Q: How can a small protein grip exposed strands and loops, where backbone hydrogen-bonding groups lie among greasy and charged side chains? The site is on a jacalin-type lectin domain-containing protein from Centaurea solstitialis.

Target: MFQWQKDQFAASTLNRLTLQHYAYVIKLLNPSHIWATVEAATVEVGPLGCEDEGATLWKFQPEYLSKFTKIRIAAADSIDSITFTYEDVYGREQNSQTYGGNGGKNHTFELKEHDEVITKLTGTYDDTTQIRSLAFYTSKGRKHGEYGANGSTYMSLPVAKGKIIGFFGSNGDHLNTIGVIIEASPYDN

Starting 63-residue minibinder: MRITFSSDKNPVEEVDVPLDDDEEDNIDEIPIKKSKDGNTLVVIIKLKNGKIKEIYYPKLKKL

This is the structural model for those sequences.
């Protein structure tokens, strides 16, 4: 972790700007994209859970997302894995890979209405183990969960006025951490 | 809690926001706003007691 932070600092000033410019050349064919702005910025909030240096890091932010439609959680005394289902902008159903291990019992919930979105993620975890429990709250007042069992530390990730466009986290044989990727909204007070 | 900012024109920034156990249980909302000129984001962690914590991006202007 200490070495990762040192590498991040060294890379974030010069190398990242260079890579951003090269990756952007095709995207900057429209003059409205050439100014230095935060218009396309995203914010990762979290993660919930206890980080493990040996865990696999993952990020799921589909490029052509229309809406998330379904989440599958495998759980027992902890959260074993999570899988996301979304509709792309072409109306096609798409699935993420499964993040985590093969254990636990499957639970699935759907976002049933066209305008139903996830607005809050809550969970519990312990200092050295996988996420113990998760719950999801929607814009229609629905709660899904709690999945898993109770841990000693609680965290809530409420999303206001932003739109969840993805998730990130880490796993070993279980889900260790999870956070939300949020698209910033303009000018809101 | 960690906030990580990513954008096309600015370096990735990570900020660890210190929250007590009581504060973590009492987060009301986390609005994310852009400045009018489009050059700054602010993440606002609002607690249920009305206390706020603001995190700005980018942190420092580039020379």
């Amino acid at each position: 972790m200490f070495q990762w932070q040192k590498d991040q600092f060294a890379a974030s000033t010069l190398n990242r700007l260079t890579l951003q410019h090269y990756a952007y050349v095709i995207k900057l064919l429209n003059p409205s994209h050439i100014w230095a702005t935060v218009e396309a910025a995203t914010v990762e909030v979290g993660p919930l859970g206890c980080e493990d240096e040996g865990a696999t890091l993952w990020k799921f932010q589909p490029e052509y997302l229309s809406k998330f439609t379904k989440i599958r959680i495998a759980a027992a005394d902890s959260i074993d894995s999570i899988t996301f289902t979304y509709e792309d902008v072409y109306g096609r159903e798409q699935n993420s890979q499964t993040y985590g291990g093969n254990g636990g019992k499957n639970h699935t919930f759907e976002l049933k209405e066209h305008d139903e979105v996830i607005t809050k993620l809550t969970g519990t975890y312990d200092d050295t183990t996988q996420i113990r429990s998760l719950a999801f709250y929607t814009s229609k007042g629905r709660k899904h969960g709690e999945y898993g069992a109770n841990g000693s530390t609680y965290m809530s990730l409420p999303v206001a006025k932003g739109k969840i466009i993805g998730f990130f986290g880490s796993n070993g044989d279980h889900l260790n951490t999870i956070g939300v990727i949020i698209e910033a909204s303009p000018y809101d007070n | 809690m960690r906030i990580t900012f990513s954008s096309d024109k600015n370096p990735v920034e990570e900020v660890d926001v210190p929250l007590d156990d009581d504060e973590e249980d009492n987060i009301d909302e986390i609005p994310i706003k852009k400045s009018k000129d489009g050059n700054t984001l602010v993440v606002i962690i609002k607690l249920k007691n009305g206390k706020i914590k603001e995190i700005y991006y980018p942190k420092l202007k580039k020379l």

A: The starting binder pairs its first strand with target Thr42 to Gly46, while its third strand lies along Pro158 and Ala184. All structures and binding outcomes here are computed, and none has been measured. Each trial alters the binder and is compared with the baseline, the best design so far.

Q: Is isoleucine 32 to aspartate predicted to improve on the baseline?

A: No, it is a large step backward. Binder Ile32, in the third strand, nestles against target Val43, Ile182 and Ala184. The variant has no reliable placement, plausibly because burying a charge there is costly.

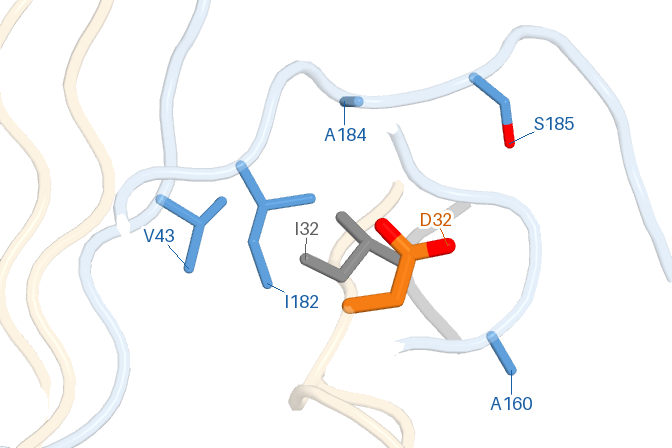
Isoleucine 32 to aspartate, overlaid on the baseline pose near target Val43, Ile182 and Ala184, with the old side chain gray, the new orange and target residues blue. These views use one predicted model apiece and draw its polar contacts as dashes; the description keeps to bonds found in a majority of the models.

Q: Are lysine 9 to glycine, glutamate 24 to leucine, glutamate 29 to arginine and isoleucine 30 to alanine together likely to strengthen binding?

A: No, they probably weaken it greatly. Binder Lys9 touches target Ala36 and Ile30 meets Pro158, while both glutamates are peripheral. Trimming those contacts may hurt, but the variant's position is uncertain and no substitution is isolated.

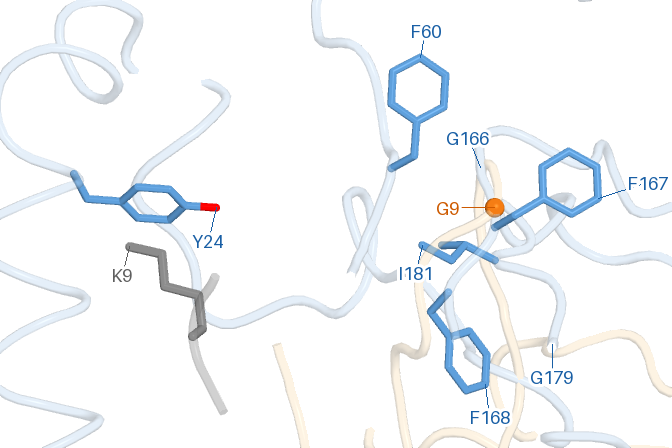
Lysine 9 to glycine, overlaid on the baseline pose, with target Tyr24, Phe60 and Phe167.

Q: How does threonine 4 to glycine change predicted binding?

A: It erodes it badly, leaving no dependable pose. Binder Thr4 meets target Glu44 through both backbone and side chain. Glycine can still hydrogen-bond, but its flexibility may loosen the first strand.

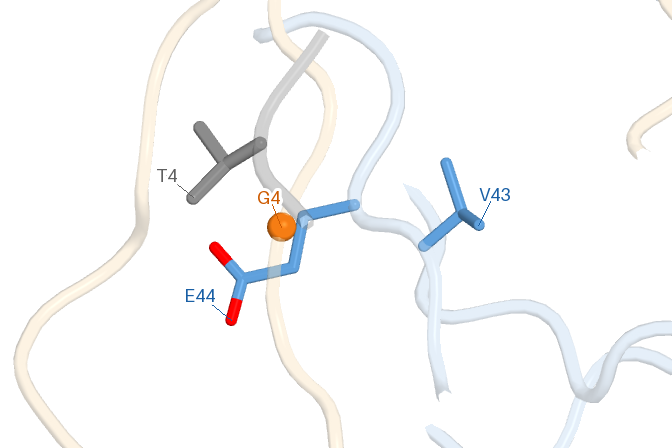
Threonine 4 to glycine, overlaid on the baseline pose beside target Val43 and Glu44.

Q: Does modelled binding improve with serine 7 to glutamine, asparagine 10 to leucine, glutamate 29 to leucine and isoleucine 30 to valine?

A: No, it declines sharply. Binder Ser7 rests on target Ala41 and Ile30 on Pro158, while Asn10 and Glu29 only graze the target. Without a trustworthy pose, the cause stays unclear.

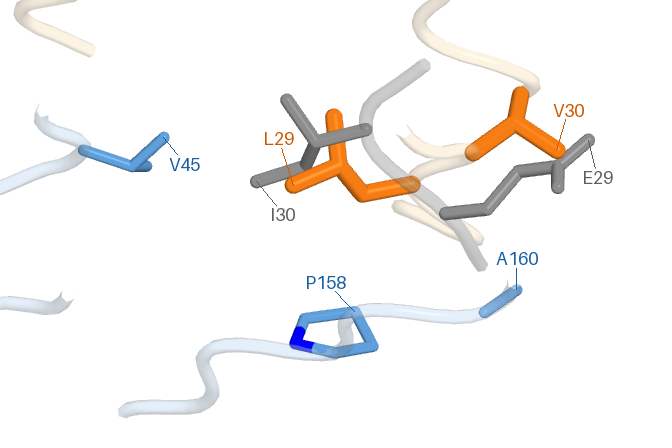
Glutamate 29 to leucine and isoleucine 30 to valine, with target Val45, Pro158 and Ala160.

Q: Do serine 6 to glycine, isoleucine 30 to threonine, serine 35 to glutamate and leucine 41 to valine make a predicted improvement?

A: No, a step backward, with uncertain docking. Binder Ser6 pairs with target Thr42, Ile30 meets Pro158, Ser35 brushes Tyr187, and Leu41 covers Val38, Ala41 and Ala184. A looser strand or thinner hydrophobic cover could be responsible.

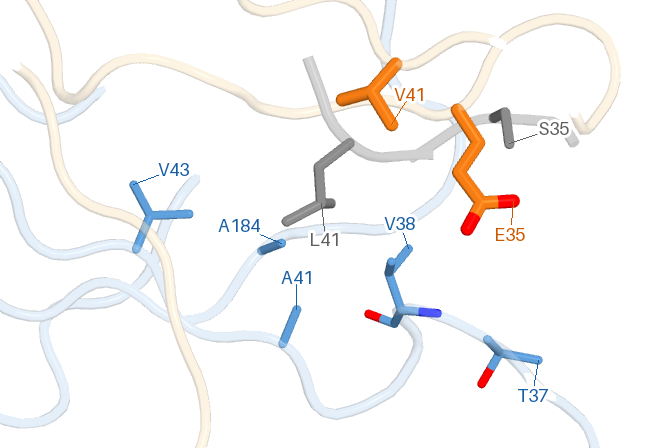
Leucine 41 to valine and serine 35 to glutamate, overlaid on the baseline pose near target Val38, Ala41 and Ala184.

Q: Are proline 11 to valine, isoleucine 32 to leucine, lysine 34 to proline and leucine 41 to valine likely to strengthen binding?

A: No, they probably weaken it greatly, and no clear pose emerges. Binder Pro11 has no steady contact, but the other residues all touch target Ala184. Reshaping that cluster may spoil the fit, and proline could distort the third strand.

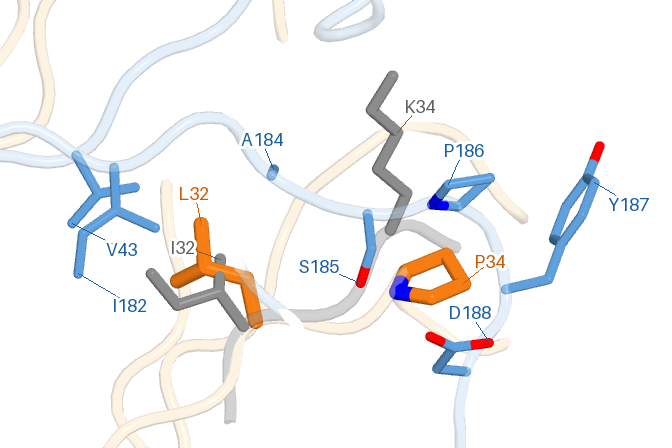
Isoleucine 32 to leucine and lysine 34 to proline, overlaid on the baseline pose near target Ile182, Ala184 and Pro186.

Q: What does lysine 36 to tryptophan do to predicted binding?

A: It erodes it. Binder Lys36 lies in a loop against target Tyr187. Aromatic rings can stack, but this variant finds no convincing placement, so perhaps the bulky ring fits poorly.

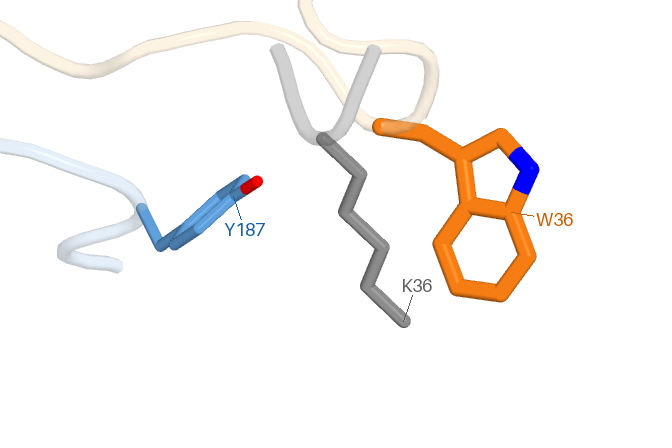
Lysine 36 to tryptophan, overlaid on the baseline pose beside target Tyr187.

Q: Is modelled binding better with serine 6 to glutamate, lysine 9 to tyrosine, glutamate 29 to tyrosine and isoleucine 30 to methionine?

A: No, far worse. The originals meet target Thr42, Ala36, Ala160 (faintly) and Pro158, respectively. Bulkier replacements might crowd the interface, though the unresolved pose cannot confirm that.

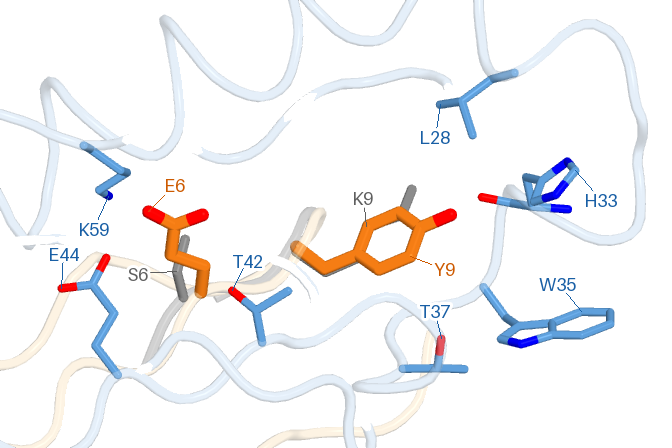
Serine 6 to glutamate and lysine 9 to tyrosine, overlaid on the baseline pose, with target Trp35, Thr42 and Glu44.

Q: Is lysine 34 to glutamate a predicted improvement?

A: No, a large step backward, without a credible pose. Binder Lys34 lies across target Val38, Ala184 and Pro186 and hydrogen-bonds to the backbone of Glu39. A negative charge may be repelled by that glutamate.

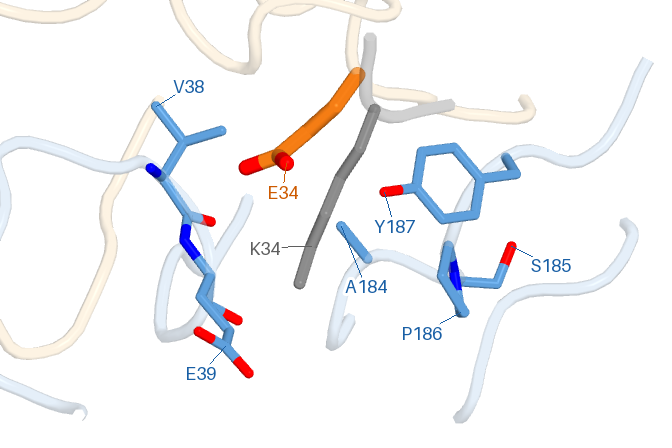
Lysine 34 to glutamate, overlaid on the baseline pose near target Val38, Glu39 and Ala184.

Q: Is phenylalanine 5 to tyrosine likely to strengthen binding?

A: No, it probably weakens it greatly. Binder Phe5 presses on target Val43. The variant's placement is doubtful, but the added hydroxyl may lack room or a polar partner.

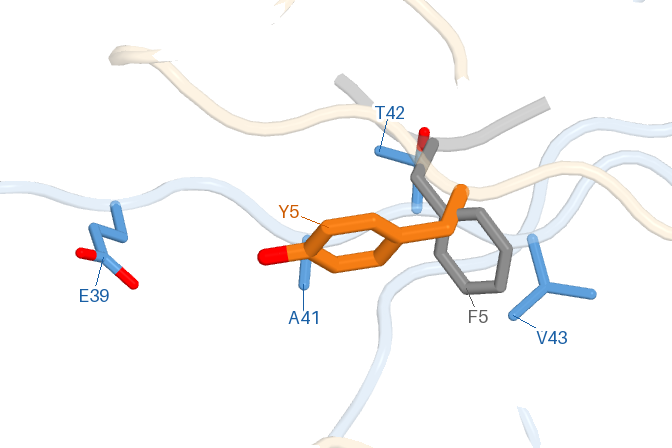
Phenylalanine 5 to tyrosine, with target Ala41, Thr42 and Val43.

Q: How does aspartate 8 to proline affect predicted binding?

A: It boosts it, and this variant becomes the baseline. Binder Asp8 only skims target Ala40, whereas proline settles against it. The nonpolar ring suits alanine's methyl group and may also stiffen the loop.

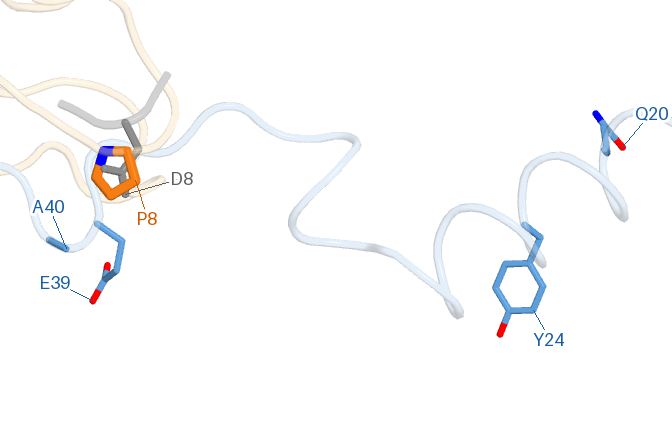
Aspartate 8 to proline, with target Glu39 and Ala40.

Q: Does modelled binding improve with isoleucine 3 to phenylalanine, phenylalanine 5 to asparagine, valine 43 to asparagine and tyrosine 57 to glutamine?

A: No, it falls steeply, with no reliable pose. Binder Ile3 covers target Val45, binder Phe5 and Val43 meet the target's own Val43, and Tyr57 touches Val38. Polar amides plausibly suit these valines poorly, though the effects cannot be separated.

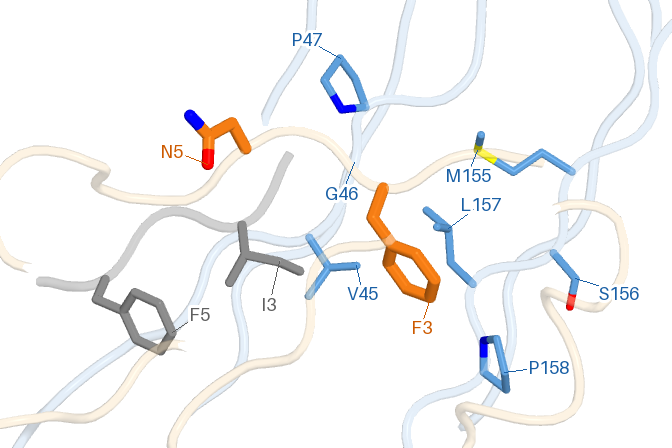
Isoleucine 3 to phenylalanine and phenylalanine 5 to asparagine, overlaid on the baseline pose, with target Val45, Met155 and Leu157.

Q: Is lysine 34 to leucine predicted to beat the baseline?

A: No, it is roughly equal, so lysine stays. In this baseline, binder Lys34 contacts target Val38, while leucine merely brushes Ser185. A positive charge therefore seems dispensable, even though glutamate fares badly.

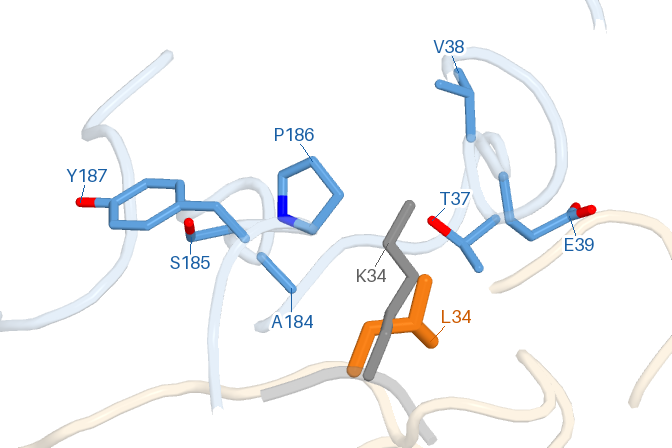
Lysine 34 to leucine, with target Val38, Glu39 and Ser185.

Q: Is proline 31 to glutamate likely to strengthen binding?

A: Yes, likely, and it is carried forward. Binder Pro31 hardly reaches target Ala160, but glutamate lies against Lys161. Binder Ile30 and Ile32 gain backbone hydrogen bonds with Lys161, and Ile30 reaches Leu157. Removing proline may free the strand to pair, with opposite charges possibly helping.

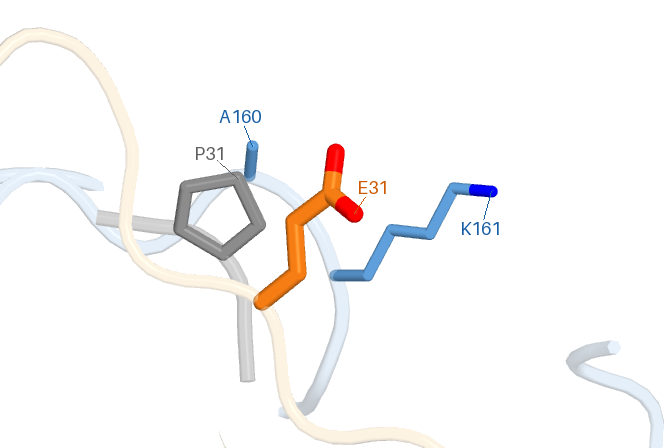
Proline 31 to glutamate, with target Ala160 and Lys161.

Q: How do threonine 4 to isoleucine, phenylalanine 5 to methionine, aspartate 21 to lysine and glutamate 24 to leucine change predicted binding?

A: They boost it, and all join the baseline. Binder Ile4 keeps the backbone bond to target Glu44 and adds side-chain contact, while Met5 still meets Val43. In the helix, Lys21 reaches Thr153 and Leu24 rests on Met155, where the old residues had little or no contact. Binder Met1 also gains Gly46 and Met155, and Arg2 gains Pro47. Broader nonpolar contact may explain it, but no substitution earns individual credit, and Leu24 also appears in an earlier, much weaker combination.

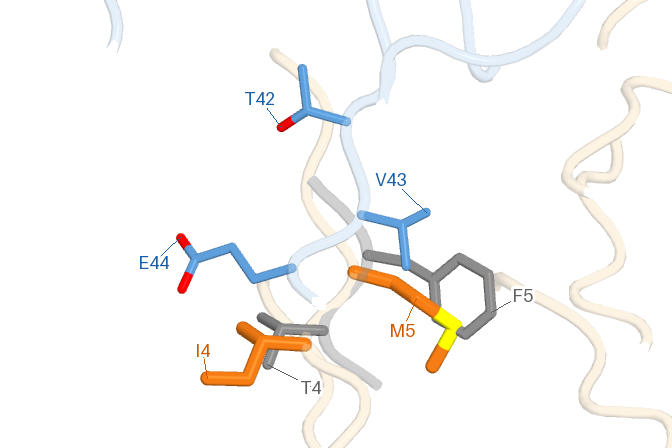
Threonine 4 to isoleucine and phenylalanine 5 to methionine, with target Thr42, Val43 and Glu44.

Q: Does modelled binding improve with isoleucine 32 to valine?

A: No, it declines. Valine keeps the contacts with target Val43, Ile182 and Ala184 and the backbone bonds to Lys161 and Ser185, so local contacts do not explain the loss. The pose shifts, however: binder Arg2 pairs with Glu44 instead of Gly46, and Met1 leaves Met155. Isoleucine's extra carbon may help hold the alignment.

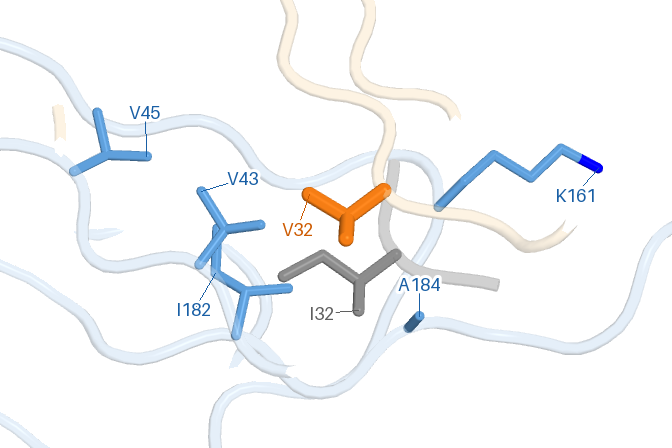
Isoleucine 32 to valine, with target Val43, Ile182 and Ala184.

Q: Is isoleucine 3 to valine a predicted improvement?

A: No, a large step backward. Binder Ile3 sits on target Val45, but valine lands on Val43. Binder Arg2 again trades Gly46 for Glu44, suggesting that the smaller side chain lets the strand slip.

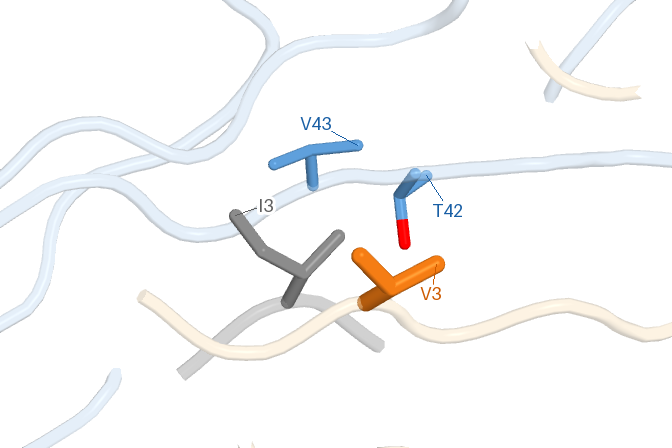
Isoleucine 3 to valine, with the old binder overlaid on the new pose, beside target Thr42 and Val43.

Q: Which design is best overall?

A: The one carrying Ile4, Met5, Pro8, Lys21, Leu24 and Glu31. It has a confidently modelled interface and is predicted to bind far better than the start.

Final design: MRIIMSSPKNPVEEVDVPLDKDELDNIDEIEIKKSKDGNTLVVIIKLKNGKIKEIYYPKLKKL

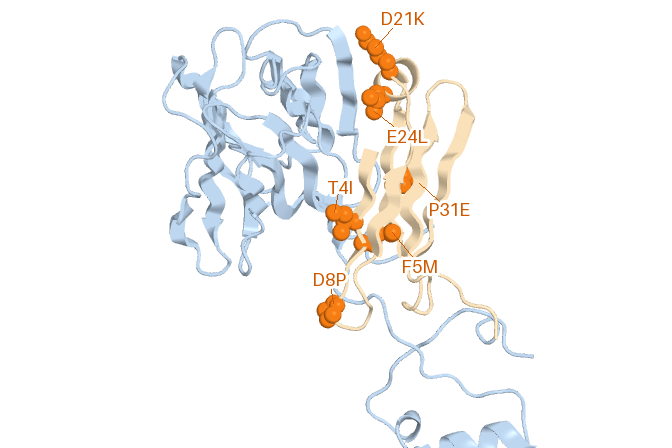
The final complex, with the target pale blue, the binder pale orange and side chains that differ from the start as orange spheres.

Q: What does this target want from a binder?

A: The predictions favor backbone pairing along target Thr42 to Gly46 and around Lys161, backed by well-fitted hydrophobic side chains. That means isoleucine at binder position 3 against target Val45, isoleucine at 32 against Val43, Ile182 and Ala184, and a nonpolar residue at 5. Binder Ile30, Leu41, Val43 and Tyr57 extend that cover, though none is tested alone.

At the edges, they favor proline at 8 beside target Ala40, glutamate in place of proline at 31 and, as part of a group, isoleucine at 4 with Lys21 and Leu24 in the helix. Position 34 accepts lysine or leucine. They disfavor glycine at 4, tyrosine at 5, negative charge at 32 or 34, tryptophan at 36, and shortening either isoleucine 3 or 32 to valine.